# An antibody Fv against a DUF4326 domain-containing protein

The target is a DUF4326 domain-containing protein from Actinomycetes.

Target sequence: MMAKRIQMSRQHPWRADNPDAVRVDRNTKWGNPFRVGVNAFNRANAVDQFREMVMRPGRSFGGFREQVRTDLAGRDLACWCPLDQPRHADVLLEIANS

Starting Fv, with heavy (HC) and light (LC) chains each numbered sequentially: VH: EVQLQESGAELMKPGASVKISCKATGYDLTPYFIEWIKQRPGHSLEWIGEIILWFDKIYYNEKVKGKVTFTADASSNTAYMQLSSLTSEDSAVYYCARGPSTIAYWGQGTTLTVSS VL: DIELTQSPATLSVTPGDSVSLSCRASQSVSNYLHWYQQKSHESPRLLIKYANKLHSGIPSRFSGSGSGTDFTLSINSVETEDFGVYFCQQEISDEYTFGGGTKLDIK

Structure prediction before any mutation:
């Protein structure tokens, strides 16, 4: 079974349906620091900037990627964004499960 | 439009210290690596090191350890580089620049002249 | 401490000519090789990232190719605003290095 993104909701019991999912929204250490209207001109750009940052070779993010693999491999990842939109959680899934 | 504004040119004596500022405008510098790059007249670009506030990390080129100190102030959205024990070899233009990964956005440069 | 050797050191051309600039790495940098342009009295400007990806806002007459140790920046039909110095830079190691540069001069 492949790990997937889960959409968080206050109206839907997403956590009860997904007890093993990990939050990766901006209030967690897994969050995307590039925000639309602040550091990015749209969501795709925010995700592209996140990918560039976390896929950087060497000292800066080698440890981060290793922690992603250790903590997130095989886990569903929960964030607020609609599932039909690009999100940094896709980058985290790629790192964790590749 | 300039998104990284560096402090003005400096004329310094050998043995002094200088602090160069790099202020980001129009965006929060916290998630970016701020790169510092040196260019002596007629020479190529030399990477000095980087700072990122998001991860509270600083990395120096091994060749400049003990010469430079990076700091940053999130409340003023400004990064700083201090050079100590200045010599004529420190005379150069100093750039701050940022990514996210590739060095896409550059300050205008700060010219430092060290002469007796 | 990856050395990047750029050749030629200077290249004199007439506007409208097409040119290729070489960057050779002392060891493989995969595709983590970027190209910059620096005009007189200006800051460097990113042209090509990851060997062959054109940076946003850069004219399509610029292109990059190569991987591993041998890289080429190509300029199709040089324009007067293209004269200046071109640097390659590697991002694979913990210590970034730049090539010595190629100066593109008007003939």
């Amino acid at each position: 079974m492949m790990a997937k993104r889960i959409q968080m909701s206050r109206q839907h019991p997403w956590r009860a349906d997904n007890p093993d999912a990990v939050r990766v929204d901006r209030n967690t250490k897994w969050g995307n620091p590039f925000r639309v209207g602040v550091n990015a001109f749209n969501r795709a750009n925010a995700v592209d900037q996140f990918r560039e940052m976390v896929m950087r070779p060497g000292r800066s993010f080698g440890g981060f990627r290793e922690q992603v693999r250790t903590d997130l491999a095989g886990r569903d990842l929960a964030c607020w964004c609609p599932l039909d939109q690009p999100r940094h959680a896709d980058v985290l899934l790629e790192i964790a499960n590749s | 439009e300039v998104q990284l504004q560096e402090s003005g040119a400096e004329l310094m004596k050998p043995g002094a210290s200088v602090k160069i500022s790099c202020k980001a405008t129009g965006y929060d510098l916290t998630p970016y690596f701020i790169e510092w790059i040196k260019q002596r007249p007629g020479h190529s670009l030399e990477w000095i090191g980087e700072i990122i506030l998001w991860f509270d990390k600083i990395y120096y080129n091994e060749k400049v350890k003990g010469k430079v100190t990076f700091t940053a102030d999130a409340s003023s959205n400004t990064a700083y580089m201090q050079l100590s024990s200045l010599t004529s070899e420190d005379s150069a233009v100093y750039y701050c620049a940022r990514g996210p990964s590739t060095i896409a956005y550059w300050g205008q440069g700060t010219t430092l002249t060290v002469s007796s | 401490d990856i050395e990047l050797t750029q050749s030629p050191a200077t290249l004199s051309v007439t506007p409208g000519d097409s040119v290729s600039l070489s960057c050779r790495a002392s060891q493989s940098v995969s595709n983590y090789l970027h190209w910059y342009q620096q005009k007189s009295h200006e800051s460097p400007r990113l042209l090509i990232k990851y060997a062959n990806k054109l940076h946003s806002g850069i004219p399509s007459r610029f292109s990059g190719s190569g991987s591993g140790t041998d890289f080429t920046l190509s300029i199709n039909s040089v324009e007067t605003e293209d004269f200046g110095v071109y640097f390659c830079q590697q991002e694979i190691s913990d210590e970034y290095t730049f090539g010595g540069g190629t100066k593109l001069d008007i003939k």

All structures and changes in binding described here are computed predictions, not laboratory measurements.

## The binder's loops around target Phe34 and Arg56

Trial 1 combines HC P31D, F33M and E35R, and gives a far poorer predicted binder. In the starting design, HC Pro31 rests on target Pro33 and Phe34, HC Phe33 lies against target Arg56, Ser60 and Phe61, and HC Glu35 just reaches that arginine. The variant cannot be placed reliably, so its contacts are unknown. Plausible costs are a carboxylate on a nonpolar patch, a lost aromatic ring and two arginines brought together.

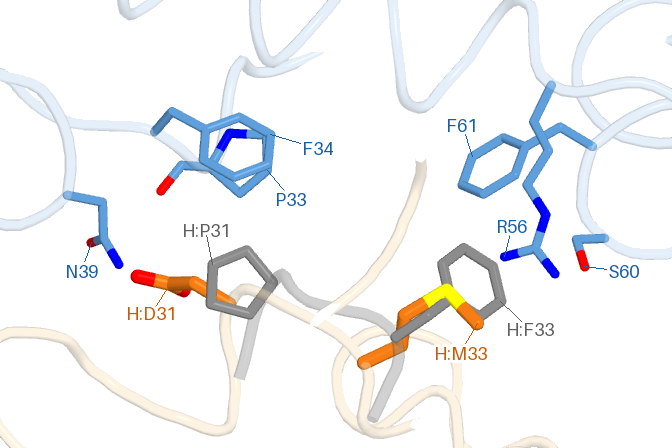
HC P31D and F33M, overlaid on the earlier pose near target Pro33, Phe34, Arg56 and Phe61, with old side chains gray, new ones orange and target residues blue. In every panel, a dashed line is a polar contact in that particular model; the description keeps to bonds found in a majority of the models.

Trial 2 makes HC S101D with LC Y32M and Y96F, a set expected to reduce affinity. Beforehand, HC Ser101 touches target Glu52 and hydrogen-bonds to it through the backbone, LC Tyr32 covers target Pro57, and LC Tyr96 hydrogen-bonds to target Arg56. No dependable pose emerges, but aspartate may be repelled by the glutamate, and methionine offers the proline no flat ring. The starting Fv remains the working design.

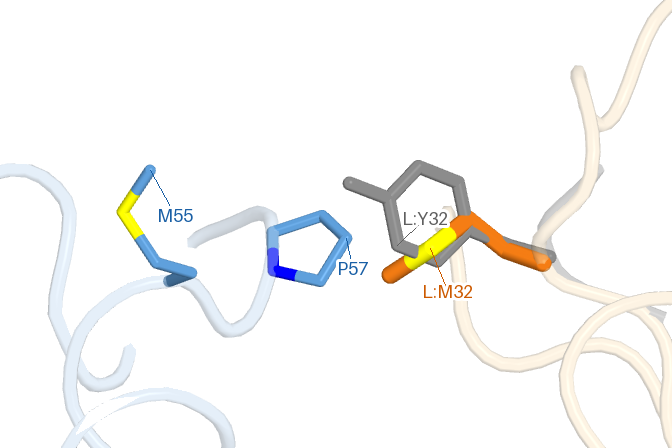
LC Y32M, overlaid on the earlier pose beside target Met55 and Pro57.

In trial 3, HC Y32F and P100V are together predicted to be neutral. Without its hydroxyl, HC residue 32 loses hydrogen bonds to target Gln49 and the Asn39 backbone, though the ring lies against Phe34 and Asn39. HC Val100 keeps proline's contacts with target Glu52 and Met53 and trades Gln49 for Phe34. Preserved shape seems to be enough here, but neither mutation is kept.

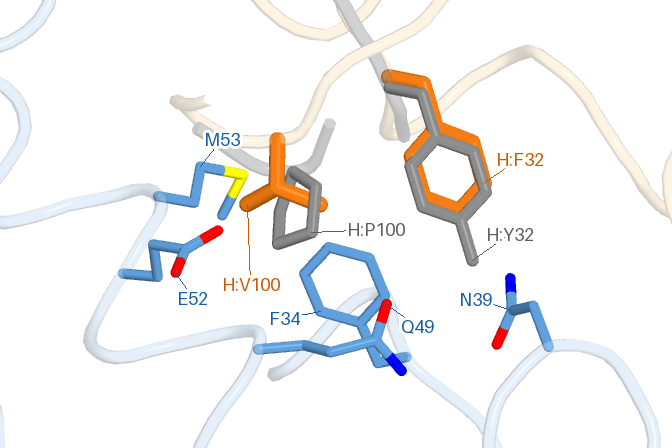
HC P100V and Y32F among target Phe34, Asn39, Gln49, Glu52 and Met53.

Trial 4 introduces HC W54Y, HC T102V and LC E95Q, and the result is a better predicted binder. HC Tyr54 sits on target Pro33, as tryptophan does, and adds a hydrogen bond to the target's Gly31 backbone. HC residue 102 goes from grazing target Glu52 to forming a backbone hydrogen bond with it, while LC residue 95 gives up only a marginal contact with target Arg59. Either new bond could contribute. All three mutations enter the working design.

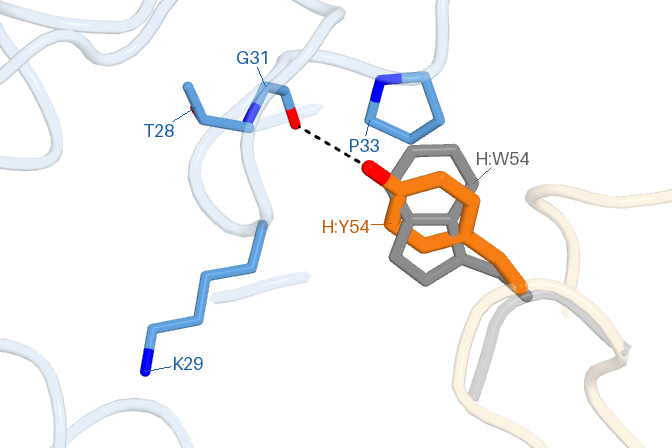
HC W54Y beside target Thr28, Lys29, Gly31 and Pro33.

Trial 5, with HC P31F, Y54I and S101R, is predicted to be severely damaging. In the working design, HC Pro31 and Tyr54 both meet target Pro33, and HC Ser101 fits against target Glu52 and Arg56. The variant has no trustworthy pose. Isoleucine cannot supply tyrosine's hydroxyl, and the much larger phenylalanine and arginine may crowd their sites. The set is dropped.

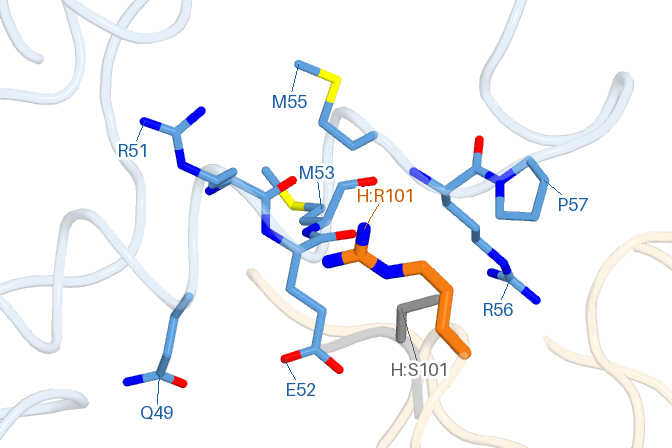
HC S101R, overlaid on the earlier pose near target Glu52, Met53 and Arg56.

Trial 6 pairs HC D28S with LC Y96K and is expected to enhance affinity. HC Ser28 keeps the backbone hydrogen bond to target Asn39. LC Lys96 replaces a hydrogen bond to target Arg56 with a nearby positive charge, normally a liability, so the direct contacts do not explain the gain. It may be indirect: HC Pro31 now reaches target Asn39, and HC Ser101 hydrogen-bonds to target Arg56. Both mutations are carried forward.

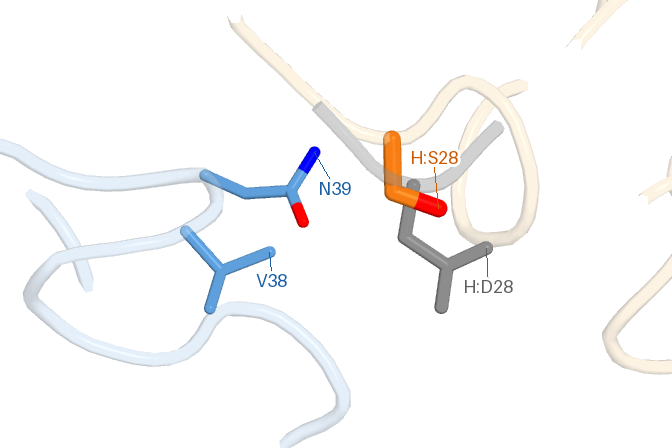
HC D28S next to target Val38 and Asn39.

## The target helix at Gln49 to Met53 and its flanking loops

Trial 7 brings HC Y27W, HC P100V and LC I92K, yielding a poorer predicted binder. HC Val100 retains proline's contacts with target Phe34, Gln49, Glu52 and Met53. HC Trp27 loses tyrosine's faint touch on target Val38 and Asn39, and LC Lys92 only skims target Pro57 and Gly58, whereas isoleucine packs against the proline. HC Ser28, Pro31 and Tyr32 also lose interactions with target Asn39. No single cause can be isolated, and the working design stands.

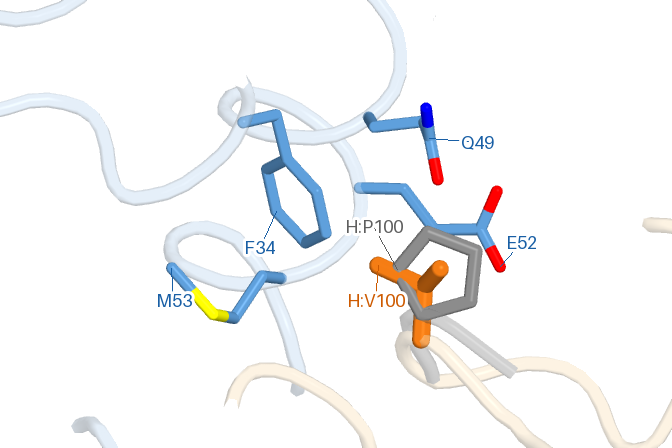
HC P100V against target Phe34, Gln49, Glu52 and Met53.

In trial 8, HC E50A, Y54A and P100K are predicted to be strongly deleterious. The alanines remove the carboxylate that pairs with target Arg56 and the ring that covers target Pro33. Lysine brings a long, charged chain to the site where compact proline meets target Phe34 and Met53. Any of these could be costly, but the pose is too uncertain to show what happens. None is retained.

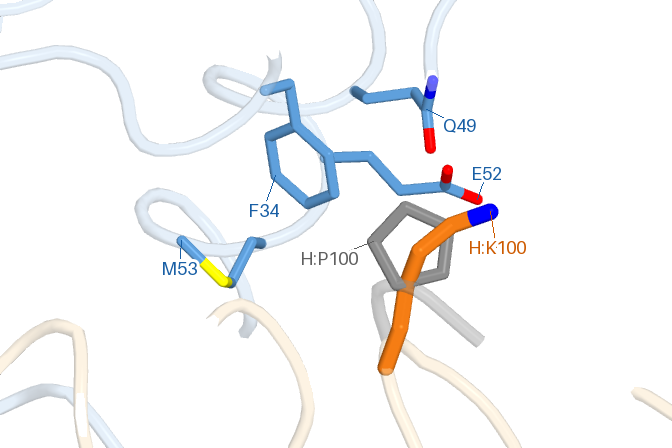
HC P100K with target Phe34, Gln49, Glu52 and Met53.

Trial 9 tests HC F33W and P100A, which are expected to reduce affinity sharply. HC Ala100 touches only target Gln49, losing Phe34, Glu52 and Met53. HC Trp33 keeps target Arg56 and Phe61 and exchanges Ser60 for Met53, while nearby binder residues lose contacts with target Asn39. Alanine may be too small for a site that proline and valine fill, although the larger indole could also displace the binder. The pair is discarded.

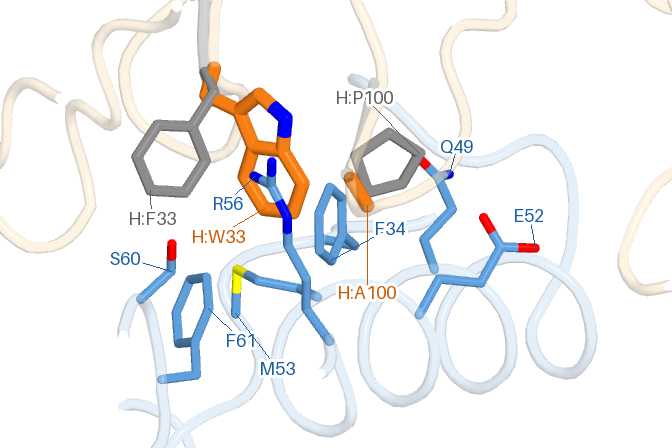
HC P100A and F33W with target Phe34, Gln49, Met53, Arg56 and Phe61.

Trial 10 changes CDR-L3 through LC E91W, I92W and Q95N, and is predicted to be damaging. LC residue 91 shifts from target Pro57 to Arg56, LC residue 92 stays on the proline, and LC Asn95 gains a glancing contact with target Arg59. Meanwhile HC Ser101 loses its hydrogen bond to target Arg56, and HC Val102 lets go of target Glu52. The added light-chain bulk may disturb neighbouring CDR-H3. The working design is unchanged.

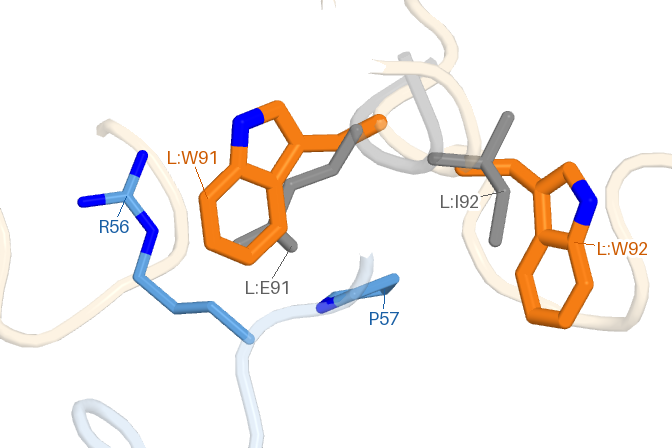
LC E91W and I92W beside target Arg56 and Pro57.

In trial 11, HC Y32F and F55Y are predicted to be tolerated, with no clear gain, and are not adopted. HC Phe32 still lies on target Phe34 and Asn39 but lacks tyrosine's hydrogen bonds to Asn39 and Gln49. HC Tyr55 contacts target Met53 and Phe61 just as phenylalanine does. Together with trial 3, this suggests that the ring at HC position 32 matters more than the hydroxyl.

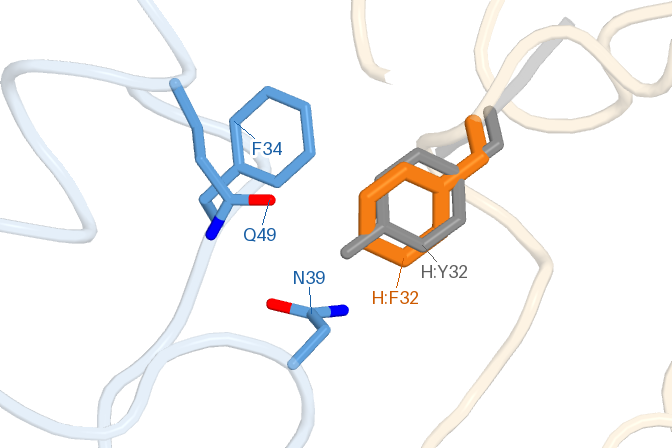
HC Y32F near target Phe34, Asn39 and Gln49.

Trial 12 combines HC Y32L, HC P100K and LC I92L into a far poorer predicted binder. HC Leu32 keeps only target Phe34, and HC Lys100 only target Gln49, while LC Leu92 preserves the contact with target Pro57. Lysine thus loses the same partners as alanine in trial 9. This points to a need for compact nonpolar bulk at HC position 100, though the missing ring at HC position 32 may share the blame. The variant is set aside.

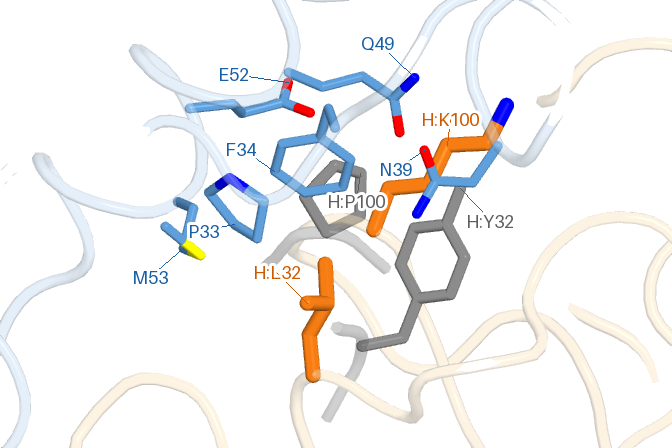
HC P100K and Y32L among target Phe34, Asn39, Gln49, Glu52 and Met53.

## CDR-H2 and the surface around target Phe61

Trial 13 makes HC Y27W, HC F55N and LC I92K, and is predicted to be advantageous. HC Asn55 leaves target Met53 and Phe61 and merely brushes Ser60. HC Tyr54 now contacts both vacated residues, and HC Phe33 also reaches target Met53. HC Trp27 and LC Lys92 make little or no contact, and interactions with target Asn39 are lost, as in trial 7.

That earlier variant differs only in carrying HC P100V instead of F55N. Since the valine is tolerated in trial 3, the comparison suggests that F55N helps, perhaps by letting neighbouring rings settle onto the hydrophobic patch. All three mutations join the working design.

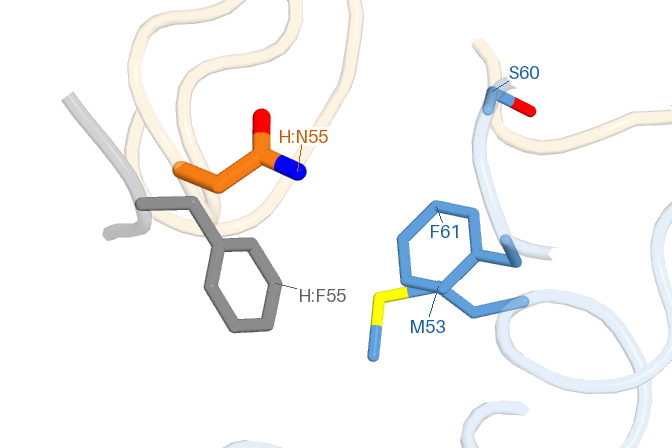
HC F55N near target Met53, Ser60 and Phe61.

Trial 14, comprising HC Y59M, HC S101E and LC Y50K, is expected to reduce affinity. HC Tyr59 lies along target Arg59 and Ser60, whereas methionine scarcely reaches the serine. HC Glu101 loses target Arg56 and remains against target Glu52, placing acid beside acid. LC Lys50 turns a faint contact with that glutamate into a salt bridge, which apparently cannot offset the other changes. Nothing is carried forward.

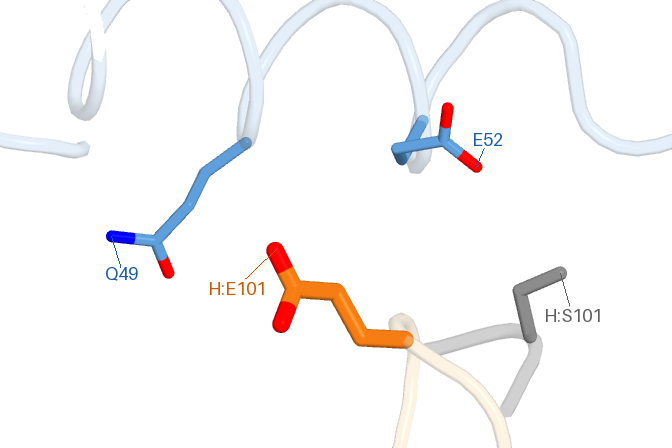
HC S101E near target Gln49 and Glu52, with the old binder overlaid on the new pose.

In trial 15, HC Y54H and N55L produce a poorer predicted binder. HC Tyr54 spans target Pro33, Met53 and Phe61, but the smaller, more polar histidine makes no lasting contact. HC Leu55 reaches target Phe61, which asparagine does not, yet this seems too little to replace the tyrosine's packing. The working design is retained.

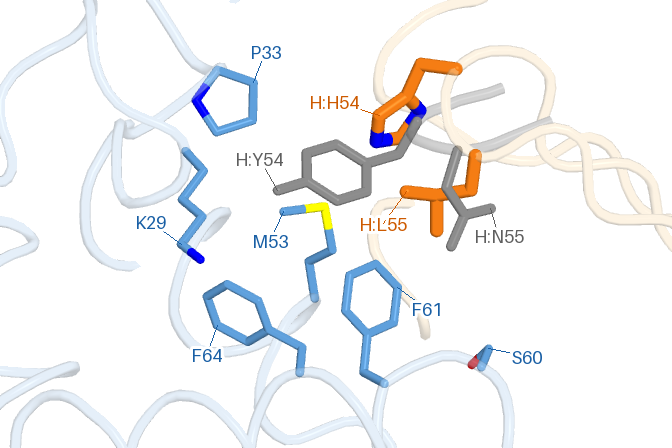
HC Y54H and N55L with target Pro33, Met53, Ser60 and Phe61.

Trial 16 introduces HC P31T, HC Y54W and LC D94H, a combination predicted to be highly deleterious. In the working design, LC Asp94 holds target Arg59 through packing, a salt bridge and a hydrogen bond to its backbone. Histidine lacks the negative charge, and threonine may suit target Pro33 and Phe34 less well than proline. Tryptophan at HC position 54 fits in the starting design but might not fit tyrosine's newer site. With no reliable pose these remain inferences, and the set is dropped.

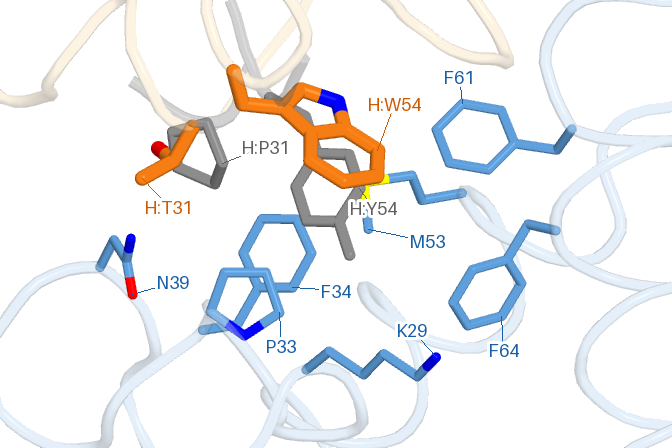
HC Y54W and P31T, overlaid on the earlier pose near target Pro33, Phe34, Met53 and Phe61.

Trial 17 pairs HC F33Q with S101F and is expected to reduce affinity greatly. HC Phe33 packs against target Met53, Arg56 and Phe61, whereas glutamine only grazes the arginine. HC Phe101 keeps target Glu52 but swaps Arg56 for Gln49, and HC Tyr32 loses hold of target Asn39. A ring added by the helix apparently does not replace one taken from the hydrophobic patch. Neither mutation is kept.

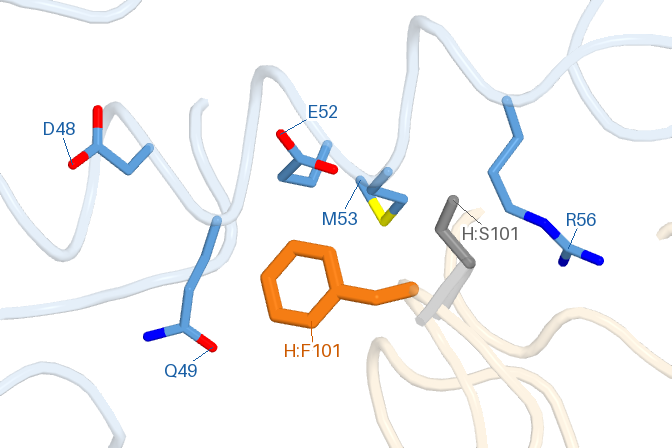
HC S101F beside target Gln49, Glu52, Met53 and Arg56.

## The whole interface

The best design overall comes from trial 13 and is a far better predicted binder than the start, with a confidently modelled interface. It carries HC Y27W, D28S, W54Y, F55N and T102V, and LC I92K, E95Q and Y96K.

Final sequence: VH: EVQLQESGAELMKPGASVKISCKATGWSLTPYFIEWIKQRPGHSLEWIGEIILYNDKIYYNEKVKGKVTFTADASSNTAYMQLSSLTSEDSAVYYCARGPSVIAYWGQGTTLTVSS VL: DIELTQSPATLSVTPGDSVSLSCRASQSVSNYLHWYQQKSHESPRLLIKYANKLHSGIPSRFSGSGSGTDFTLSINSVETEDFGVYFCQQEKSDQKTFGGGTKLDIK

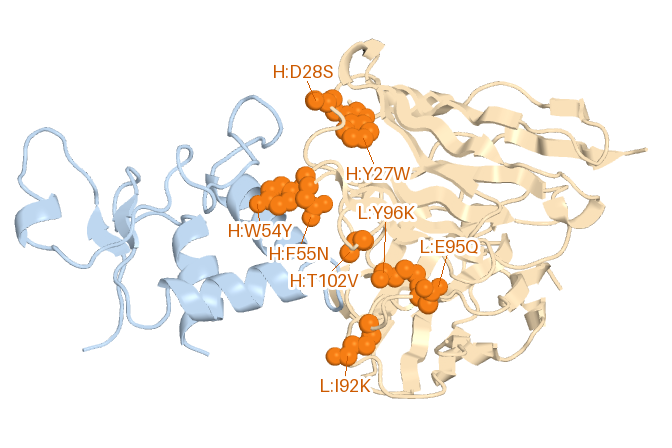
The final complex, with the target pale blue, the binder pale orange and side chains that differ from the start as orange spheres.

Because every trial changes several residues, preferences at single positions are inferred. Over target Pro33, Phe34, Met53 and Phe61, the predictions favor rings and compact nonpolar side chains: HC Pro31, tyrosine or phenylalanine at HC 32, HC Phe33, HC Tyr54, and proline, or possibly valine, at HC 100. A small polar residue at HC 55 appears to leave room for this packing.

For the target's arginines, the predictions favor keeping HC Glu35 and Glu50 at target Arg56, and LC Asp94 and HC Tyr59 at target Arg59, although LC Lys96 shows that a nearby positive charge can be accommodated. They also favor a small, neutral HC Ser101 with HC Val102 against target Glu52, and LC Tyr32 over target Pro57.

They disfavor combinations that remove those acids, put charge or bulk at HC 101, place alanine or lysine at HC 100, replace or enlarge the ring at HC 33, shrink HC Tyr54, or crowd CDR-L3 with tryptophans.